Fitting a nanobody to a MEKHLA domain protein

The target is a MEKHLA domain-containing protein from an unclassified Rhizobium.

Target sequence: MRTELPEPTGLAIDPEFFKLLMGSFLRLVGRPLLEMGNGQSFGPDSLYRSTSTVILAHDTAPDPRFIYANIAAQQRFEYAWDEFIGMPSRLSAEAPDRAERQSLLEAVEHQGFIADYRGIRVKKSGKRFWMEHGVVWQLIDEAGDRHGQAAAFSSWTDL

Starting nanobody, numbered sequentially like the target: QVQLQESGGGLVQSGGSLRLSCAASRNLFRLNSVGWYRQAPGNQRELVASIEIGGRTDYVDSVKGRFTISRDIAENTVYLQMNSLNPEDTAVYYCKGTRYSGGTGYDYWGKGTQVTVSS

Predicted structure:
Amino acid sequence: MRTELPEPTGLAIDPEFFKLLMGSFLRLVGRPLLEMGNGQSFGPDSLYRSTSTVILAHDTAPDPRFIYANIAAQQRFEYAWDEFIGMPSRLSAEAPDRAERQSLLEAVEHQGFIADYRGIRVKKSGKRFWMEHGVVWQLIDEAGDRHGQAAAFSSWTDL
Amino acid sequence: QVQLQESGGGLVQSGGSLRLSCAASRNLFRLNSVGWYRQAPGNQRELVASIEIGGRTDYVDSVKGRFTISRDIAENTVYLQMNSLNPEDTAVYYCKGTRYSGGTGYDYWGKGTQVTVSS
């Protein structure tokens, strides 16, 4: 039984950030980040409350920190919103091997995204899992300004 | 280009409270951080408090527990709630925004608002 209701806050409820997430993914990757609903309201809340697709984003600072984590992300990584936001993004992942890192850098440099990406992630508990078939993309607005980087995935393999 | 405008300064008795506002001309997520700085006559401008785009806050030791930085994303406004004010808090308070682009940091400053705390 849940004794505490999550209340979205910050960028989770910001319509302009939602537009950036959805729009940057569509422009770079060429398909919608999430499928349209069956006529239900589609906006910040529907993306935030998705339990099937993990969505994360970090900012552009030299040591990037998380600025967004939907409910699925909070559940998968075992961090509540207030714990997740502001955390250095590097703490949620193990470094990829040299070859994989090179592929990621080249794809992001040339295309602004990489799809079908696999990497080891680390939960609050210290338990690890493979993120499977992830998409990592740059949060680039219509004017070409970069605001951060996001990742999305719907499958994983526990370690 | 982001423009920042402070308001809410004024004269207040020692022990009193004020809330400063910093209104941004563009969405706050365009700035990596927003901070409040202050400068008393004859002193260097010093950081008071900052808030990052993700919500993480930081404070100088002398204001911890008395001042709270917060924001309203929908109104593009950052606030500084100042409680338990003392005459040493008297200064011009400036809002500063920072944006990183391509590894370069850019600073945007407001014009400042005077806070005067009487004994």

All structures and binding outcomes here are computed, and none is measured.

The first step mutates the nanobody's phenylalanine 29 to serine in CDR1 and tyrosine 100 to glycine in CDR3. Predicted affinity is reduced. Both mutations remove an aromatic ring, but neither design has a dependable placement on the target, so contacts cannot explain the decline. The starting design remains the running best.

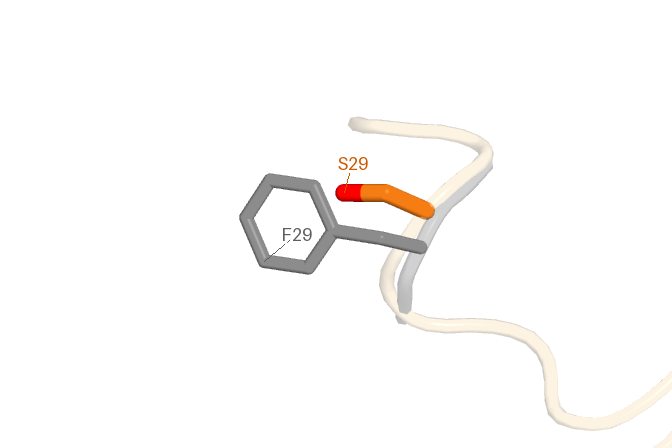
Phenylalanine 29 to serine, with the old binder laid onto the new pose; old side chains are gray, new ones orange and target residues blue, though none is near enough to draw here. Dashes in these pictures mark polar contacts in a single prediction; the text counts only contacts that most of the models share.

The next step changes arginine 30 to tyrosine in CDR1 and glycine 103 to arginine in CDR3. The modelled interface is plausibly far more stable. A defined pose appears, with Tyr30 resting against the target's Asp145 and His147, while the nanobody's Arg103 finds no lasting partner. A flat ring suits the surface of a histidine, so the tyrosine is the likelier contributor, although the two mutations are not tested apart. Both enter the running best.

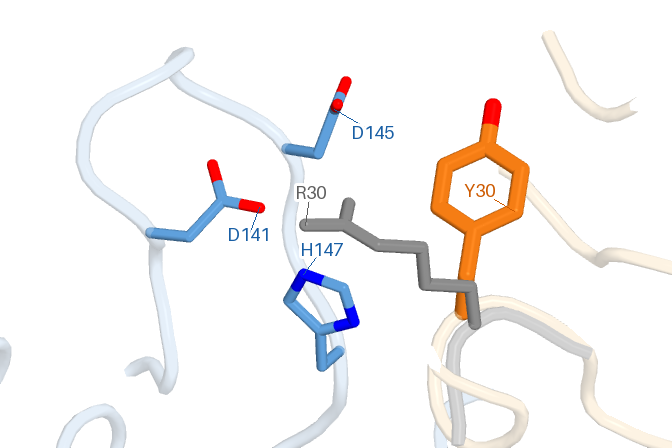
Arginine 30 to tyrosine, with target residues Asp141, Asp145 and His147.

With phenylalanine 29 changed to lysine and tyrosine 30 to proline, the predicted interface likely rates far below the running best. The nanobody's Phe29 had nestled among the target's Leu11, Glu16, Phe17, Leu20 and His147, with a backbone hydrogen bond to that histidine. Lysine brings a charge to this largely nonpolar patch, and proline removes the neighbouring ring while constraining the loop. Either could explain why the pose becomes uncertain, and neither is kept.

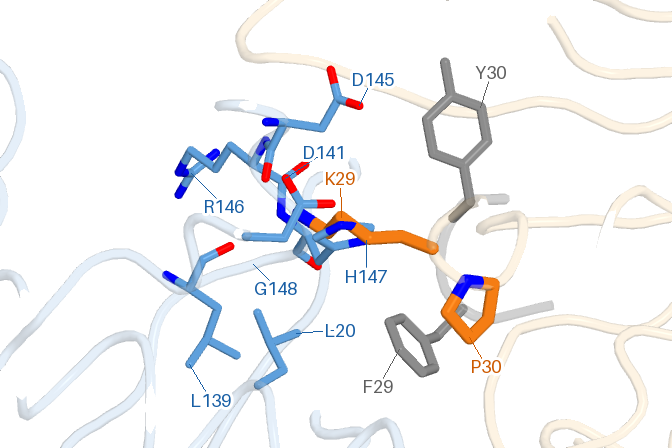
Phenylalanine 29 to lysine and tyrosine 30 to proline, laid onto the earlier pose near target Leu20, Asp145 and His147.

In CDR2, glutamate 52 becomes phenylalanine and glycine 54 becomes leucine. Predicted affinity falls sharply. Glu52 had grazed the target's Arg65, and Gly54 its Ile67 and Ile85. The variant has no reliable pose, perhaps because it loses a negative charge near the arginine or because two bulky replacements fit poorly together. The running best stands.

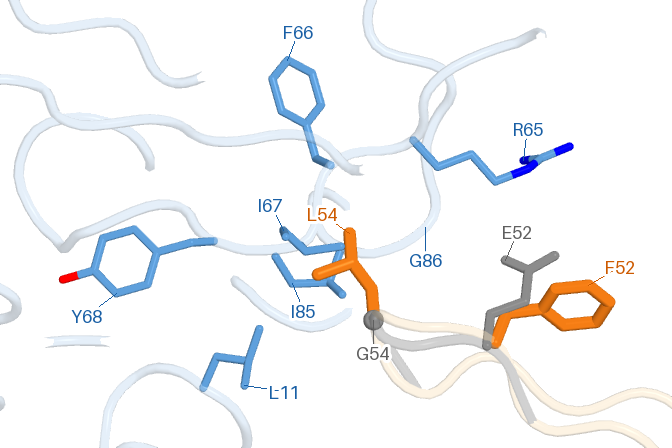
Glutamate 52 to phenylalanine and glycine 54 to leucine, laid onto the earlier pose near target Arg65, Ile67 and Ile85.

After phenylalanine 29 to valine and glycine 54 to threonine, the modelled interface is plausibly much less stable. No convincing placement survives. Valine is nonpolar but probably too short to span the target patch from Leu11 to His147, and threonine restricts a backbone that glycine left flexible. Both are discarded.

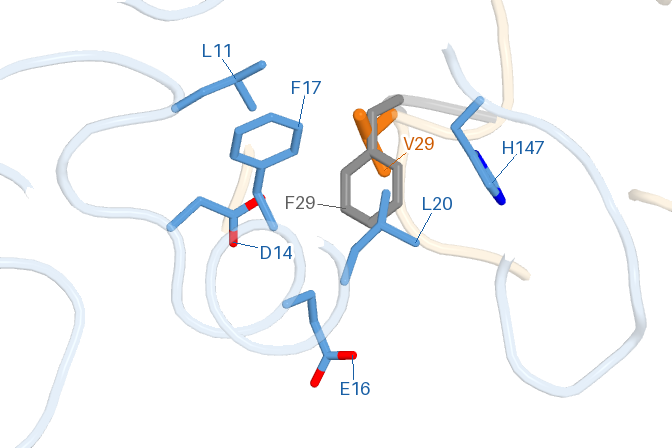
Phenylalanine 29 to valine, with target Leu11, Glu16, Phe17, Leu20 and His147.

Changing glycine 54 to serine and aspartate 58 to asparagine, both in CDR2, gives a predicted interface that likely outranks the running best. Ser54 lightly brushes the target's Phe66 and Gly86 as well as Ile67 and Ile85. The nanobody's Arg56 gains packing against target Gly86, while its Ile53 eases away from target Asp59 and Ile67. Position 58 has no persistent contact before or after, though losing its charge might help near an acidic target. The gain may reflect a reseated loop, and both mutations are carried forward.

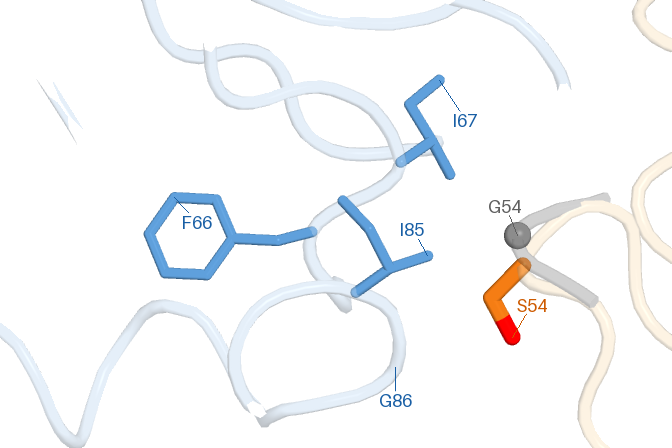
Glycine 54 to serine, with target Phe66, Ile67, Ile85 and Gly86.

The following step turns tyrosine 30 to isoleucine and asparagine 32 to aspartate in CDR1. Computed affinity is greatly reduced, and the pose is no longer well defined. Isoleucine lacks the ring that lay against the target's Asp145 and His147. The nanobody's Asn32 had hydrogen bonded to target Thr60, and aspartate, though similar in shape, cannot donate a side-chain hydrogen bond and may be repelled by target Asp59. Neither is retained.

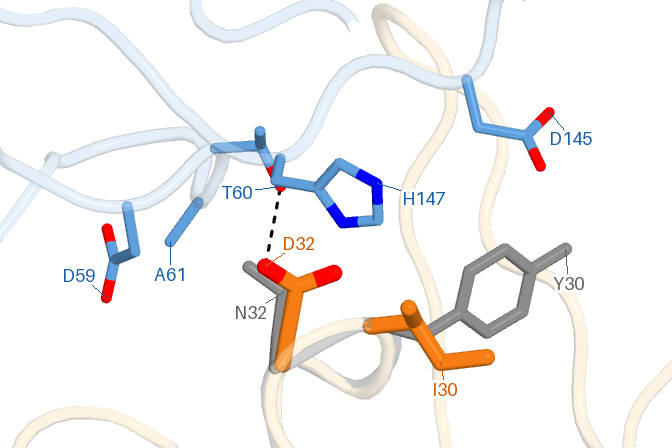
Tyrosine 30 to isoleucine and asparagine 32 to aspartate, with target Asp59, Thr60, Asp145 and His147.

With isoleucine 53 changed to threonine in CDR2 and arginine 99 to aspartate in CDR3, the modelled interface is plausibly far less stable. Ile53 had only skimmed the target's Leu11, Asp59 and Ile67, whereas Arg99 hydrogen bonded to the backbone of target Arg146. Reversing the charge beside a loop that carries target Asp145 seems the stronger reason for the unsettled pose, but the smaller, more polar threonine may contribute. The running best is unchanged.

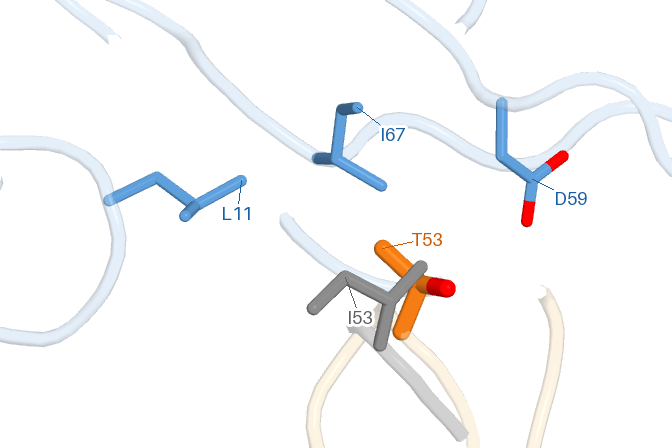
Isoleucine 53 to threonine, laid onto the earlier pose near target Leu11, Asp59 and Ile67.

For tyrosine 30 to serine and serine 54 to tyrosine, the predicted interface likely ranks below the running best. Ser30 keeps only a faint contact with the target's His147. Tyr54 lies against target Arg65, Ile85 and Gly86, and the nanobody's Ile53 regains target Ile67, but its Arg56 loses target Gly86. Position 54 can thus accommodate a large side chain, yet the added packing apparently fails to repay what is lost. Both mutations are set aside.

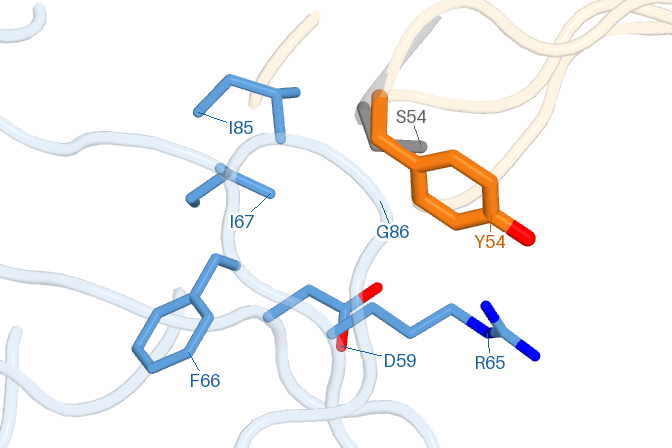
Serine 54 to tyrosine, with target Arg65, Ile85 and Gly86.

Next, asparagine 32 becomes threonine and serine 54 returns to glycine. Predicted affinity drops steeply. Thr32 merely grazes the target's Asp59, Thr60 and Ala61 without the hydrogen bond, possibly because it is too short. Gly54 gives up the light contacts with target Phe66 and Gly86, and the nanobody's framework residue Ile73 slips off target Leu11. Since glycine served in an earlier running best, suspicion falls more on position 32. Neither change is adopted.

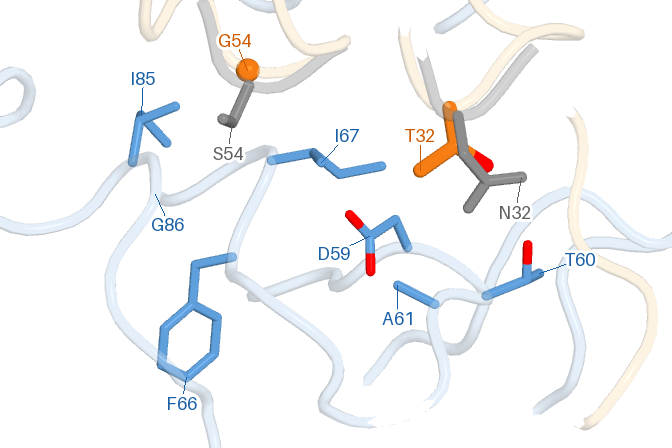
Asparagine 32 to threonine and serine 54 to glycine, with target Asp59, Thr60, Ala61, Ile67 and Ile85.

After phenylalanine 29 to tyrosine and tyrosine 30 to asparagine, the modelled interface is plausibly much weaker. The nanobody has no clear position on the target. Tyr29 keeps the ring but adds a hydroxyl that may be costly to bury among target Leu11, Phe17 and Leu20, while Asn30 offers target His147 less surface. The pair is dropped.

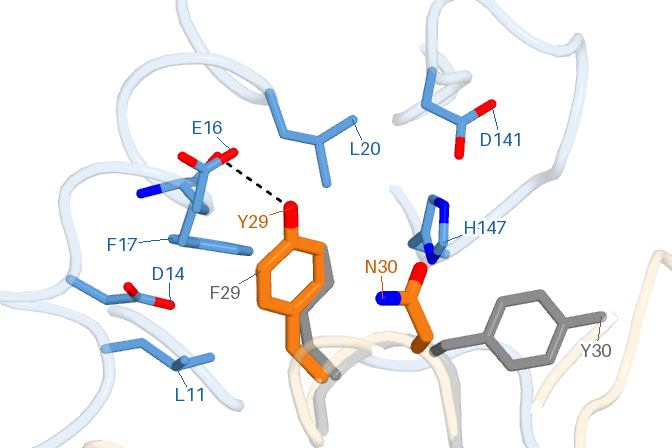
Phenylalanine 29 to tyrosine and tyrosine 30 to asparagine, with target Leu11, Phe17, Leu20 and His147.

Changing phenylalanine 29 to methionine and tyrosine 30 to phenylalanine leaves the predicted interface likely far behind the running best. Phe30 preserves the contacts with the target's Asp145 and His147. Met29 reaches target Glu16, Phe17 and Leu20 but loses Leu11 and His147, including the backbone hydrogen bond. The nanobody's Asn27 trades packing against target Glu16 for a hydrogen bond to Asp14, and its Ile73 leaves target Leu11. A flexible chain appears a poor substitute for the ring at 29, though the missing hydroxyl at 30 may also matter. The running best holds.

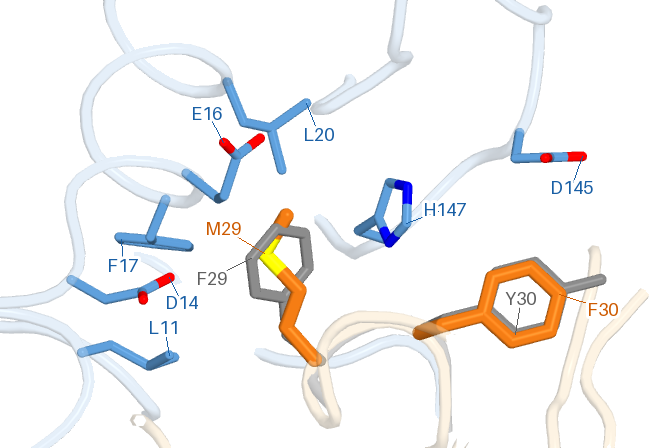
Phenylalanine 29 to methionine and tyrosine 30 to phenylalanine, with target Leu11, Phe17, Leu20, Asp145 and His147.

Another step pairs phenylalanine 29 to tyrosine with tyrosine 30 to leucine. Expected affinity is much lower, with no trustworthy pose. Nonpolar leucine does not rescue Tyr29 any more than polar asparagine did. Both variants also remove the ring beside the target's His147, so the hydroxyl at 29 cannot be singled out. Neither mutation stays.

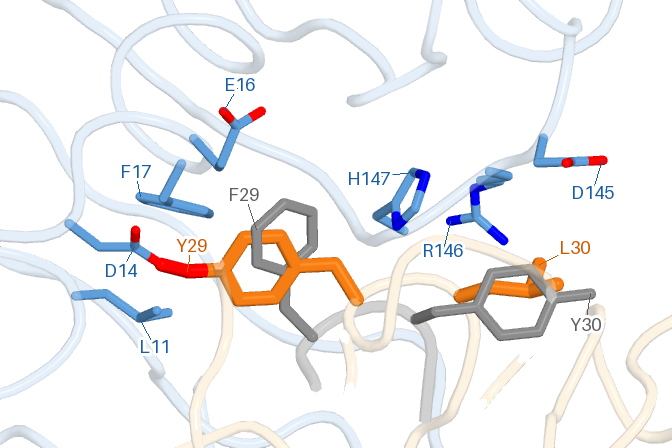
Phenylalanine 29 to tyrosine and tyrosine 30 to leucine, with target Leu11, Phe17, Asp145 and His147.

With phenylalanine 29 changed to valine and arginine 56 to threonine in CDR2, the modelled interface is plausibly far less stable. Arg56 had leaned against the target's Arg65 and Gly86, despite sharing a positive charge with the former. Threonine removes that repulsion but probably the packing too. The pose dissolves, as in the earlier valine variant, which points toward position 29. Both are rejected.

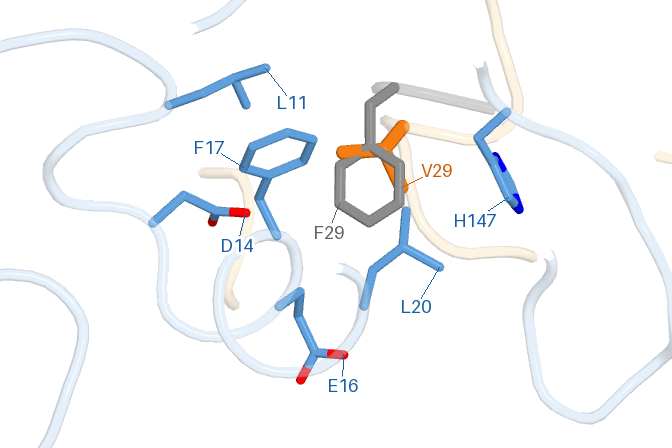
Phenylalanine 29 to valine, with target Leu11, Asp14, Phe17, Leu20 and His147.

For tyrosine 30 to arginine, together with serine 101 to tyrosine in CDR3, the predicted interface likely rates well below the running best, by a large margin. Arg30 forms a salt bridge with the target's Asp141 and both packs against and hydrogen bonds to His147. Tyr101 grazes target Asp145, where serine had no stable contact. However, the nanobody's Arg26 loses its salt bridges to target Asp141 and Asp145, and its Arg56 loses target Gly86. The two CDR1 arginines may compete for one acidic patch, so the new bridge comes at a cost. The pair is not kept.

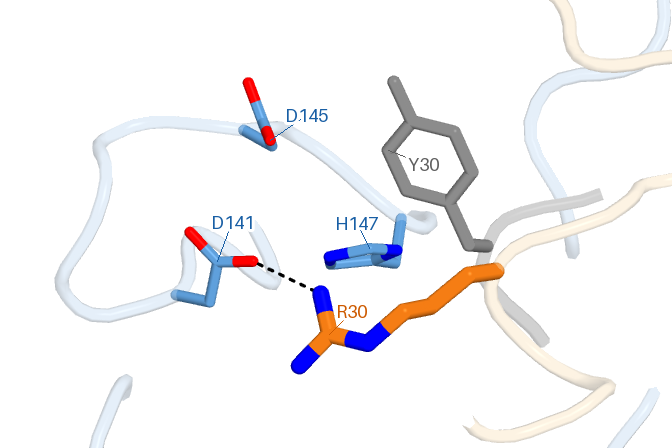
Tyrosine 30 to arginine, with target Asp141, Asp145 and His147.

The best design overall carries arginine 30 to tyrosine, glycine 54 to serine, aspartate 58 to asparagine and glycine 103 to arginine. It is predicted to bind far better than the start, with moderate confidence in its interface.

Final sequence: QVQLQESGGGLVQSGGSLRLSCAASRNLFYLNSVGWYRQAPGNQRELVASIEISGRTNYVDSVKGRFTISRDIAENTVYLQMNSLNPEDTAVYYCKGTRYSGRTGYDYWGKGTQVTVSS

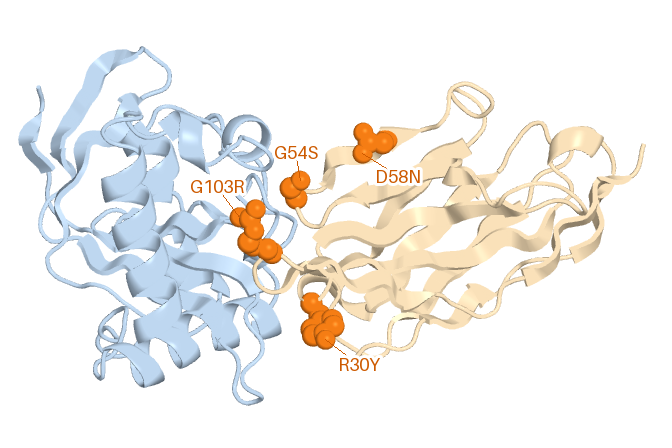
The final complex, with the target pale blue, the nanobody pale orange and side chains that differ from the start as orange spheres.

The predictions favor an interface led by CDR1: phenylalanine at 29 for the target's Leu11, Phe17, Leu20 and His147, tyrosine at 30 against target Asp145 and His147, arginine at 26 for target Asp141 and Asp145, and asparagine at 32 to bond with target Thr60. In support, the nanobody's Arg99 bonds to the target backbone at Arg146, its Tyr100 meets target Thr60 through Pro62, and its Ile73 covers target Gly10, Leu11 and Asp14. In CDR2, a small serine at 54 and a long arginine at 56 suit the edge around target Gly86. Although mutations were always tested in pairs, the predictions argue against replacing either CDR1 ring, putting acids at 32 or 99, and adding contacts that displace existing ones.